Antibody substitutions against an archaeal MoaD/ThiS family protein

The target is a MoaD/ThiS family protein from a Candidatus Bathyarchaeota archaeon.

Target sequence: MENLKVTVRFYASLRERLGVKKVNLQLEEGSSFTSAMEKLAETLGNKADAIFDKLKIKDSVMVSVNNNLVKPSDLTELKLKDGDVIDIMPLPSGG

The binder is an antibody Fv, numbered sequentially along each chain, which starts as: VH: QVQLVQSGAEVKKPGASVKVSCKAFGYTTDDIFIHWVRQAPGQGLEWVGWIVPGVFMINYAQKFQGRVTMTRDTSISTAYMELSRLRSDDTAVYYCARSYQDKPRYDIWGQGTMVTVSS VL: DIQMTQSPSSVSASVGDRVTIACRASESKSLSLNWYQQRPGKAPQLLIYAKSNLHSGVPSRFSGSGSGTDFTLTINSLQPEDFATYYCQQVYVWELTFGGGTKLEIK

Predicted complex (target, then binder):
Amino acid sequence: MENLKVTVRFYASLRERLGVKKVNLQLEEGSSFTSAMEKLAETLGNKADAIFDKLKIKDSVMVSVNNNLVKPSDLTELKLKDGDVIDIMPLPSGG
Amino acid sequence: QVQLVQSGAEVKKPGASVKVSCKAFGYTTDDIFIHWVRQAPGQGLEWVGWIVPGVFMINYAQKFQGRVTMTRDTSISTAYMELSRLRSDDTAVYYCARSYQDKPRYDIWGQGTMVTVSS
Amino acid sequence: DIQMTQSPSSVSASVGDRVTIACRASESKSLSLNWYQQRPGKAPQLLIYAKSNLHSGVPSRFSGSGSGTDFTLTINSLQPEDFATYYCQQVYVWELTFGGGTKLEIK
Repeated sequence: MENLKVTVRFYASLRERLGVKKVNLQLEEGSSFTSAMEKLAETLGNKADAIFDKLKIKDSVMVSVNNNLVKPSDLTELKLKDGDVIDIMPLPSGG
Repeated sequence: QVQLVQSGAEVKKPGASVKVSCKAFGYTTDDIFIHWVRQAPGQGLEWVGWIVPGVFMINYAQKFQGRVTMTRDTSISTAYMELSRLRSDDTAVYYCARSYQDKPRYDIWGQGTMVTVSS
Repeated sequence: DIQMTQSPSSVSASVGDRVTIACRASESKSLSLNWYQQRPGKAPQLLIYAKSNLHSGVPSRFSGSGSGTDFTLTINSLQPEDFATYYCQQVYVWELTFGGGTKLEIK
């Protein structure tokens, strides 16, 4: 039973590549960040490669959870709560 | 067109906190970064951190982690930097600077805010 | 983690001279490299972005170049208004690092 609602928001060039500003996810209670990203990849379909490389978040993006920037090494063990907001933004690409 | 206007000079005692504001004039989007950079008298530029006010993403330089807090009030297009537990070597001009979207071009700078920490 | 070493720390030159300022990154991972001019009592002003692009309104006597870890700012035919302090600045994984600065003084 899916009891967690998580919002994932996209910014800058990711909005253009994905064609959406946000995605709402329904997750099972106790879901991890990794499980949420698997569900997100399913939801994005063919467009998932804008964010993911081989089911892992690309080094070319940064992620915050509830307004706190999270390093990639810390993401895999992160547990989510109902109402969590994940923001995904590309790293700068130079001029 | 686009301007960053900072709050006025501050004189503080060691151990106090200071909160500097940076108000943007012109358009602000979710993708605008506001960087804070300081310069002690006669010294070079030192990055303090950045905030993306629209999405409230924050990153602090390691040196300031635990002493700096960056916030914003998007209703008045203003970013804030608060530095706590001040010491004399925090005496500096504090600048805010903007970058546009995900491009690291820091083309608009505030006028600077002098913060003096003295006993 | 990336340190920027800027040299020289100061240079004396005459109007009309050609000056080259060097900036070296400790690692070849910089996402962008910028150059700034700062006059006494003023905020820094962007000169060059992304290694070699002139910012709008910057005179063509300024140029930037470099690759890997080594970058240069060149000022051809110095003018009186060019006597200022110059900083290189790089971005790596959303973190900024400035060089120590080069003060350009009139001879």

The site on the target spans a strand surface bearing Tyr11, Met62, Ser64, Asp87, Met89 and Pro90, a helix with Ser13 and Arg15, neighbouring loops, and the tail from Leu91 to Gly95. All structures and outcomes here are computed, and none has been checked by experiment.

The first trial makes heavy-chain S99Q in CDR-H3, where the serine has no lasting contact with the target. With S99Q introduced, predicted affinity rises sharply over the start. The glutamine lies against target Pro92 and hydrogen-bonds to its backbone, so its length probably bridges a gap that serine cannot. This variant becomes the running best.

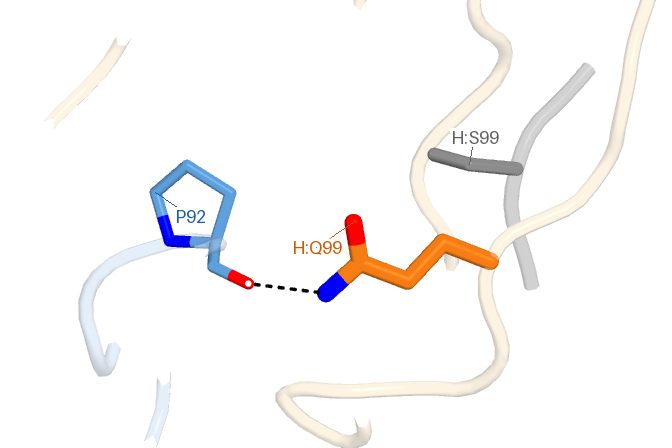
Heavy-chain S99Q beside target Pro92, with the old side chain gray, the new one orange and the target blue. These views use one predicted model apiece and draw its polar contacts as dashes; the description keeps to bonds found in a majority of the models.

Heavy-chain W50V replaces a CDR-H2 tryptophan resting on target Met62 and Pro92. In the modelled complex, the variant binds far less favorably than the running best. Valine makes no stable contact and the antibody shifts, suggesting that this nonpolar patch needs the broad indole.

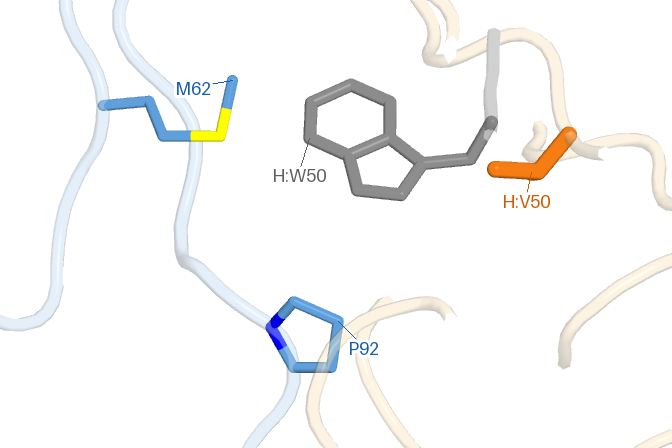
Heavy-chain W50V with target Met62 and Pro92.

Heavy-chain F33M alters a CDR-H1 ring that meets target Met62, Met89 and Pro92. Against the running best, its predicted binding is judged much worse. The new side chain only grazes the target methionines, and heavy-chain Gln99 loses its hydrogen bond. A flexible chain apparently cannot support this cluster as a flat ring does.

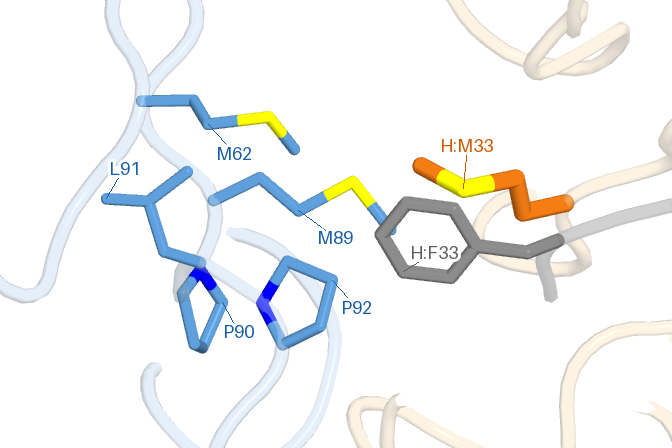
Heavy-chain F33M with target Met62, Met89 and Pro92.

Heavy-chain V55P changes a CDR-H2 valine touching target Tyr11 and Asp87. From what the model says, it likely enhances binding greatly. Proline touches the same residues, so the contacts do not explain the gain, though its ring may hold the loop in a suitable shape. The substitution is carried forward.

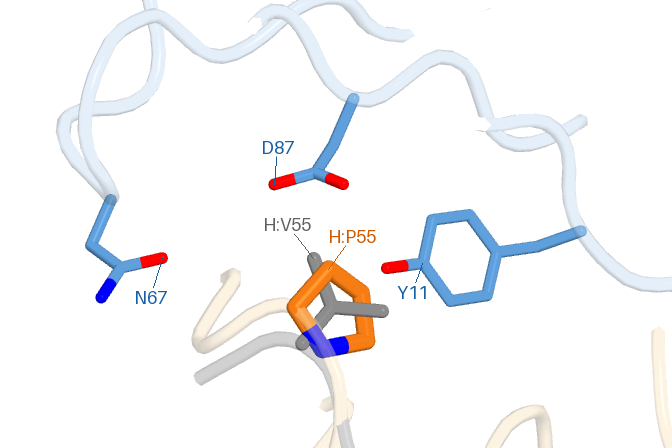
Heavy-chain V55P with target Tyr11, Asn67 and Asp87.

Heavy-chain D30T replaces a CDR-H1 aspartate that leans on target Tyr11 and forms a salt bridge with Arg15. This variant is predicted to bind the target worse. Threonine merely brushes those residues, and the missing charge is the likely cost.

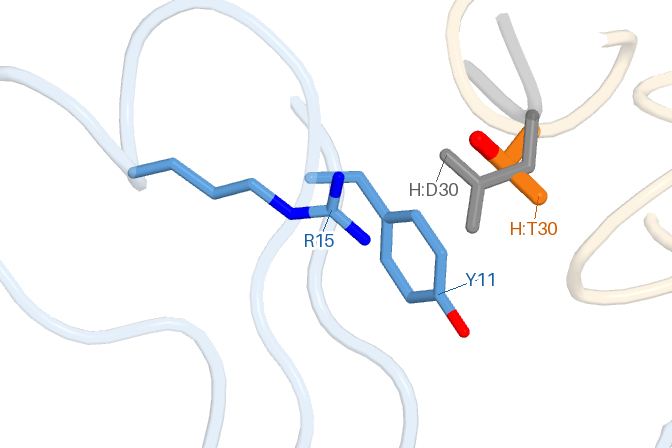
Heavy-chain D30T with target Tyr11 and Arg15.

Heavy-chain D31S+F33M pairs two CDR-H1 substitutions. Asp31 contacts target Tyr11 and Ala12, hydrogen-bonds to the Ala12 backbone and pairs with Arg15, while Phe33 covers target Met62, Met89 and Pro92. What the pair does is greatly reduce computed binding. The antibody cannot be placed reliably, so its new contacts are unknown. F33M is already damaging alone, leaving the share of D31S unclear.

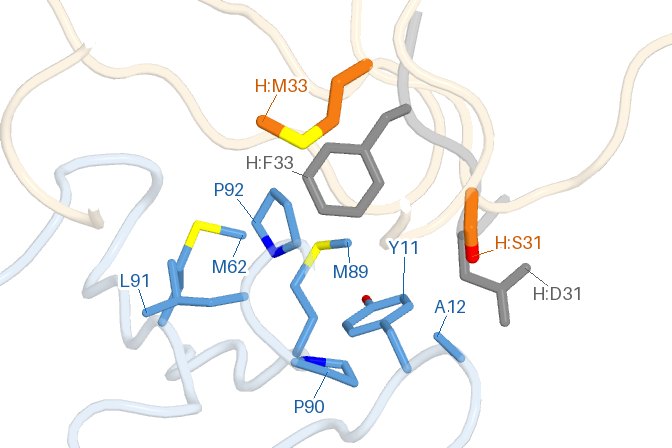
Heavy-chain D31S+F33M with target Tyr11, Ala12, Met62, Met89 and Pro92.

Heavy-chain M57L exchanges a CDR-H2 methionine lying across target Met62, Ser64, Leu69, Asp87 and Met89. With leucine there, predicted affinity falls steeply. Only the Leu69 contact survives, probably because the shorter, branched side chain follows the strand surface poorly.

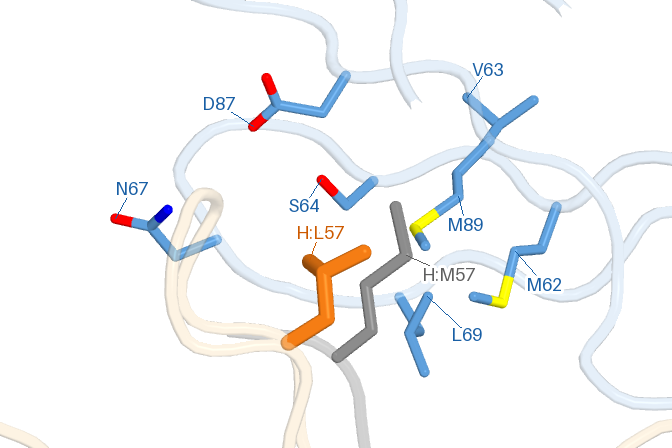
Heavy-chain M57L with target Met62, Ser64, Leu69, Asp87 and Met89.

Heavy-chain D102F changes a CDR-H3 aspartate that touches target Pro90 and hydrogen-bonds to the backbone and side chain of Ser13. As modelled, the variant binds far less favorably than the running best. Phenylalanine settles against target Ala12, and the heavy-chain Gln99 hydrogen bond disappears. The likely problem is that the ring cannot replace the carboxylate's bonds to the helix.

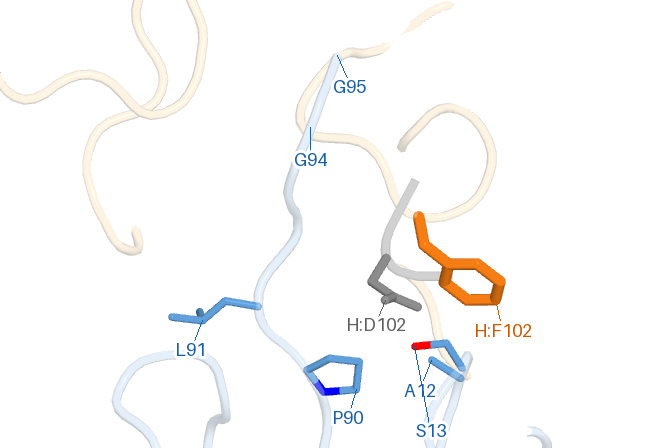
Heavy-chain D102F with target Ala12, Ser13 and Pro90.

Light-chain L31G+V91I alters a CDR-L1 leucine that skims target Ser93 and a CDR-L3 valine against target Pro92 and Ser93. Predicted binding is judged about equivalent, and the running best stays. Glycine has no persistent contact, while isoleucine keeps the valine's partners. Plausibly little changes, although opposing effects could cancel.

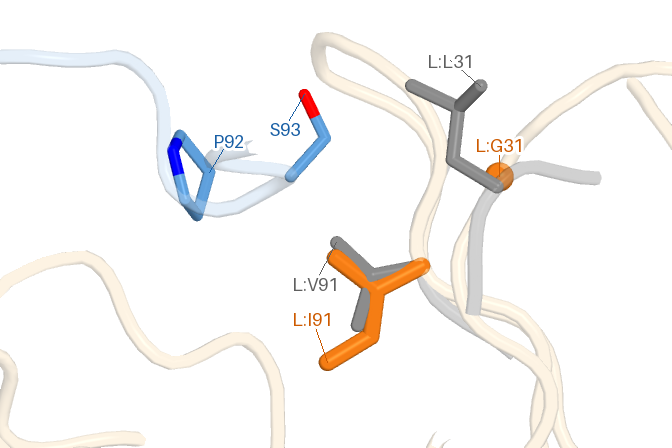
Light-chain L31G+V91I with target Pro92 and Ser93.

Heavy-chain F33Y adds a hydroxyl to the ring seated on target Met62, Met89 and Pro92. According to the model, this likely diminishes binding. Tyrosine keeps those contacts and adds a hydrogen bond to the target Pro90 backbone, so the contacts leave the loss unexplained. Burying the hydroxyl may cost more than the bond returns.

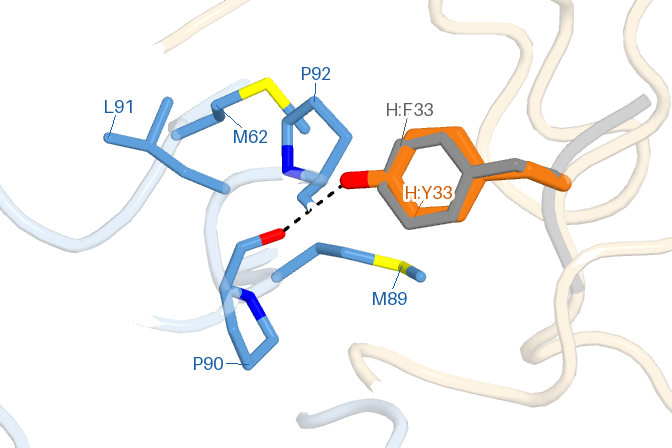
Heavy-chain F33Y with target Met62, Met89, Pro90 and Pro92.

Heavy-chain Q101V+D102R replaces the CDR-H3 glutamine against target Ala12 and the aspartate bonded to target Ser13. This variant is expected to bind far worse. The antibody moves, with valine on target Met89 and arginine only glancing off the tail, and heavy-chain Asp31 loses its salt bridge. Losing the Ser13 bonds probably contributes, but neither substitution is isolated.

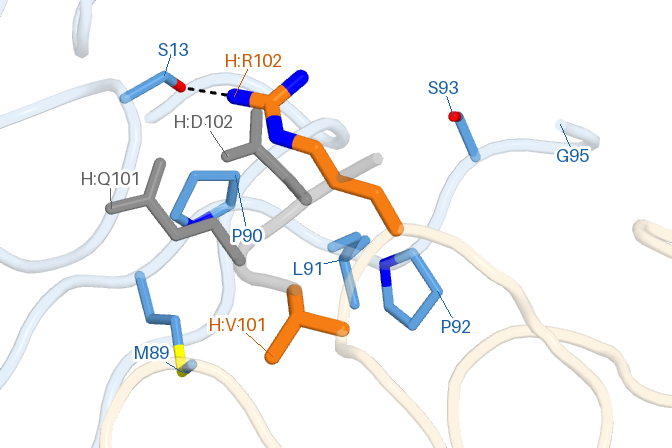
Heavy-chain Q101V+D102R with target Ser13, Met89, Pro90, Pro92, Ser93 and Gly95.

Heavy-chain D30W returns to the aspartate that engages target Tyr11 and Arg15. Its effect is to reduce predicted binding. Tryptophan finds no steady partner, and as with threonine, the lost salt bridge is the simplest explanation.

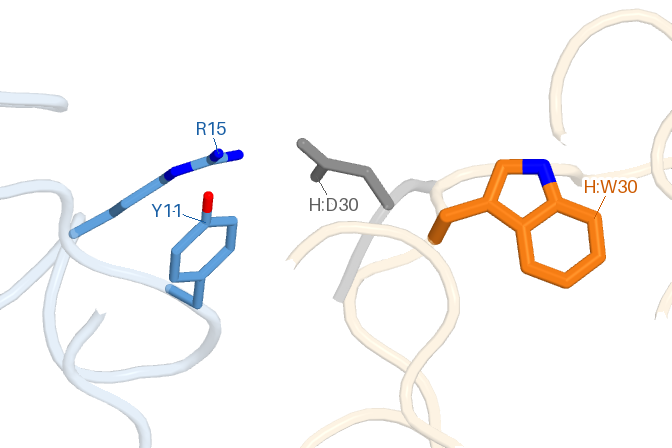
Heavy-chain D30W with target Tyr11 and Arg15.

Heavy-chain M57L+D102V changes the methionine spanning the target's strands and the aspartate at target Ser13 and Pro90. With both introduced, computed affinity drops sharply. In a shifted pose, leucine meets target Ser64, Asn67 and Met89, and valine meets Glu16. The heavy-chain Asp30 salt bridge and Gln99 hydrogen bond are lost. Given the earlier trials at these positions, both substitutions may contribute.

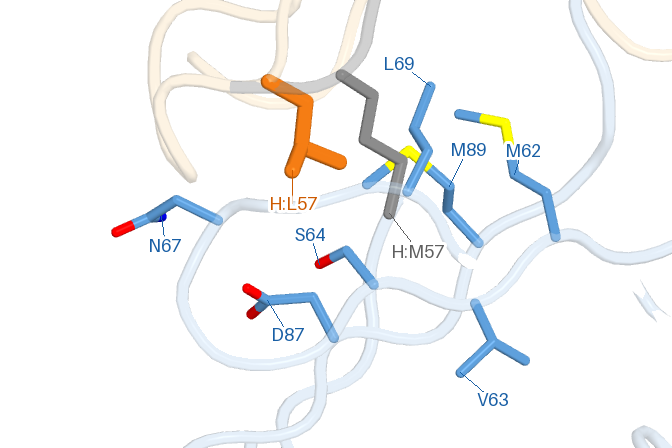
Heavy-chain M57L with target Met62, Ser64, Asn67, Leu69 and Met89.

Heavy-chain Y106I + light-chain V93G changes a CDR-H3 tyrosine without stable target contact and a CDR-L3 valine that touches target Leu91 and hydrogen-bonds through its backbone to target Ser93. In the modelled complex, this variant binds more favorably than the running best. Isoleucine likewise makes no lasting contact, while glycine gives up Leu91, keeps the existing bond and adds a backbone-to-backbone bond with Ser93. Glycine's flexibility may let the loop fit the tail more closely, but the credit cannot be divided. Both substitutions are kept.

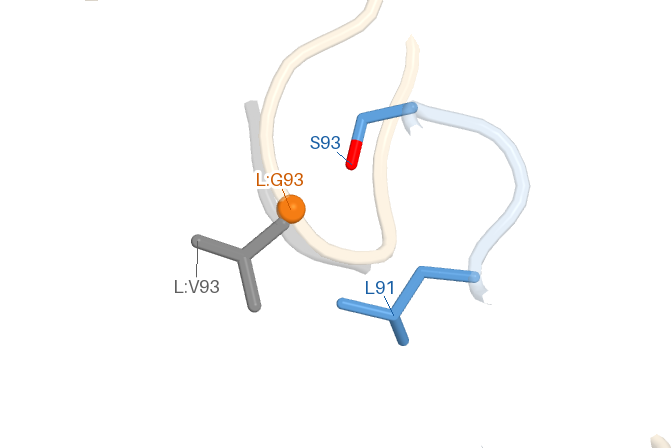
Light-chain V93G with target Leu91 and Ser93.

Heavy-chain D30I+F33M replaces the aspartate at target Tyr11 and Arg15 and the ring on target Met62, Met89 and Pro92. Its predicted binding is judged worse than that of the running best. Isoleucine retains only Tyr11 and methionine only Pro92, so lost charge pairing and thinner packing may both matter.

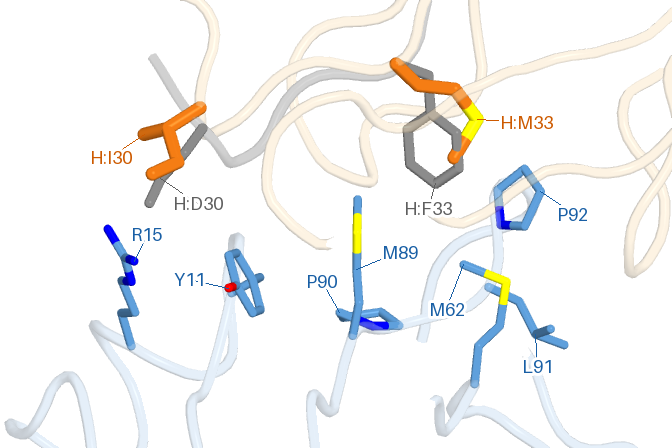
Heavy-chain D30I+F33M with target Tyr11, Arg15, Met62, Met89 and Pro92.

The best design overall carries heavy-chain S99Q+V55P+Y106I and light-chain V93G. It is predicted to bind far better than the start, and its interface is modelled with confidence.

Final sequence: VH: QVQLVQSGAEVKKPGASVKVSCKAFGYTTDDIFIHWVRQAPGQGLEWVGWIVPGPFMINYAQKFQGRVTMTRDTSISTAYMELSRLRSDDTAVYYCARQYQDKPRIDIWGQGTMVTVSS VL: DIQMTQSPSSVSASVGDRVTIACRASESKSLSLNWYQQRPGKAPQLLIYAKSNLHSGVPSRFSGSGSGTDFTLTINSLQPEDFATYYCQQVYGWELTFGGGTKLEIK

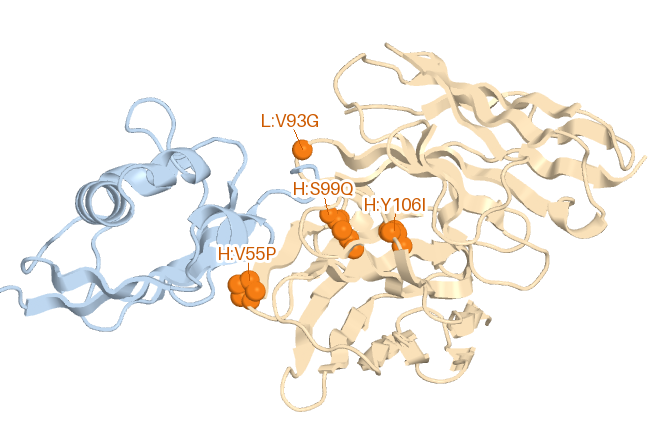
The final complex, with the target pale blue, the binder pale orange and side chains that differ from the start as orange spheres.

The predictions favor a nonpolar core over target Met62, Met89 and Pro92, built from the aromatic heavy-chain Phe33 and Trp50 and the long, unbranched Met57. Around it they favor heavy-chain aspartates at 30 and 31 facing target Arg15, although 31 is never varied alone, and at 102 facing target Ser13. The large predicted gains come from heavy-chain Gln99, which reaches the backbone of target Pro92, and heavy-chain Pro55, beside target Tyr11 and Asp87. Light-chain Val91, Gly93 and Trp94 line the target's tail, with the glycine's benefit seen only alongside heavy-chain Ile106.

In the heavy chain, the predictions argue against shrinking the core aromatics, adding a hydroxyl at 33, putting branched leucine at 57, or giving up the carboxylate at 30 or 102.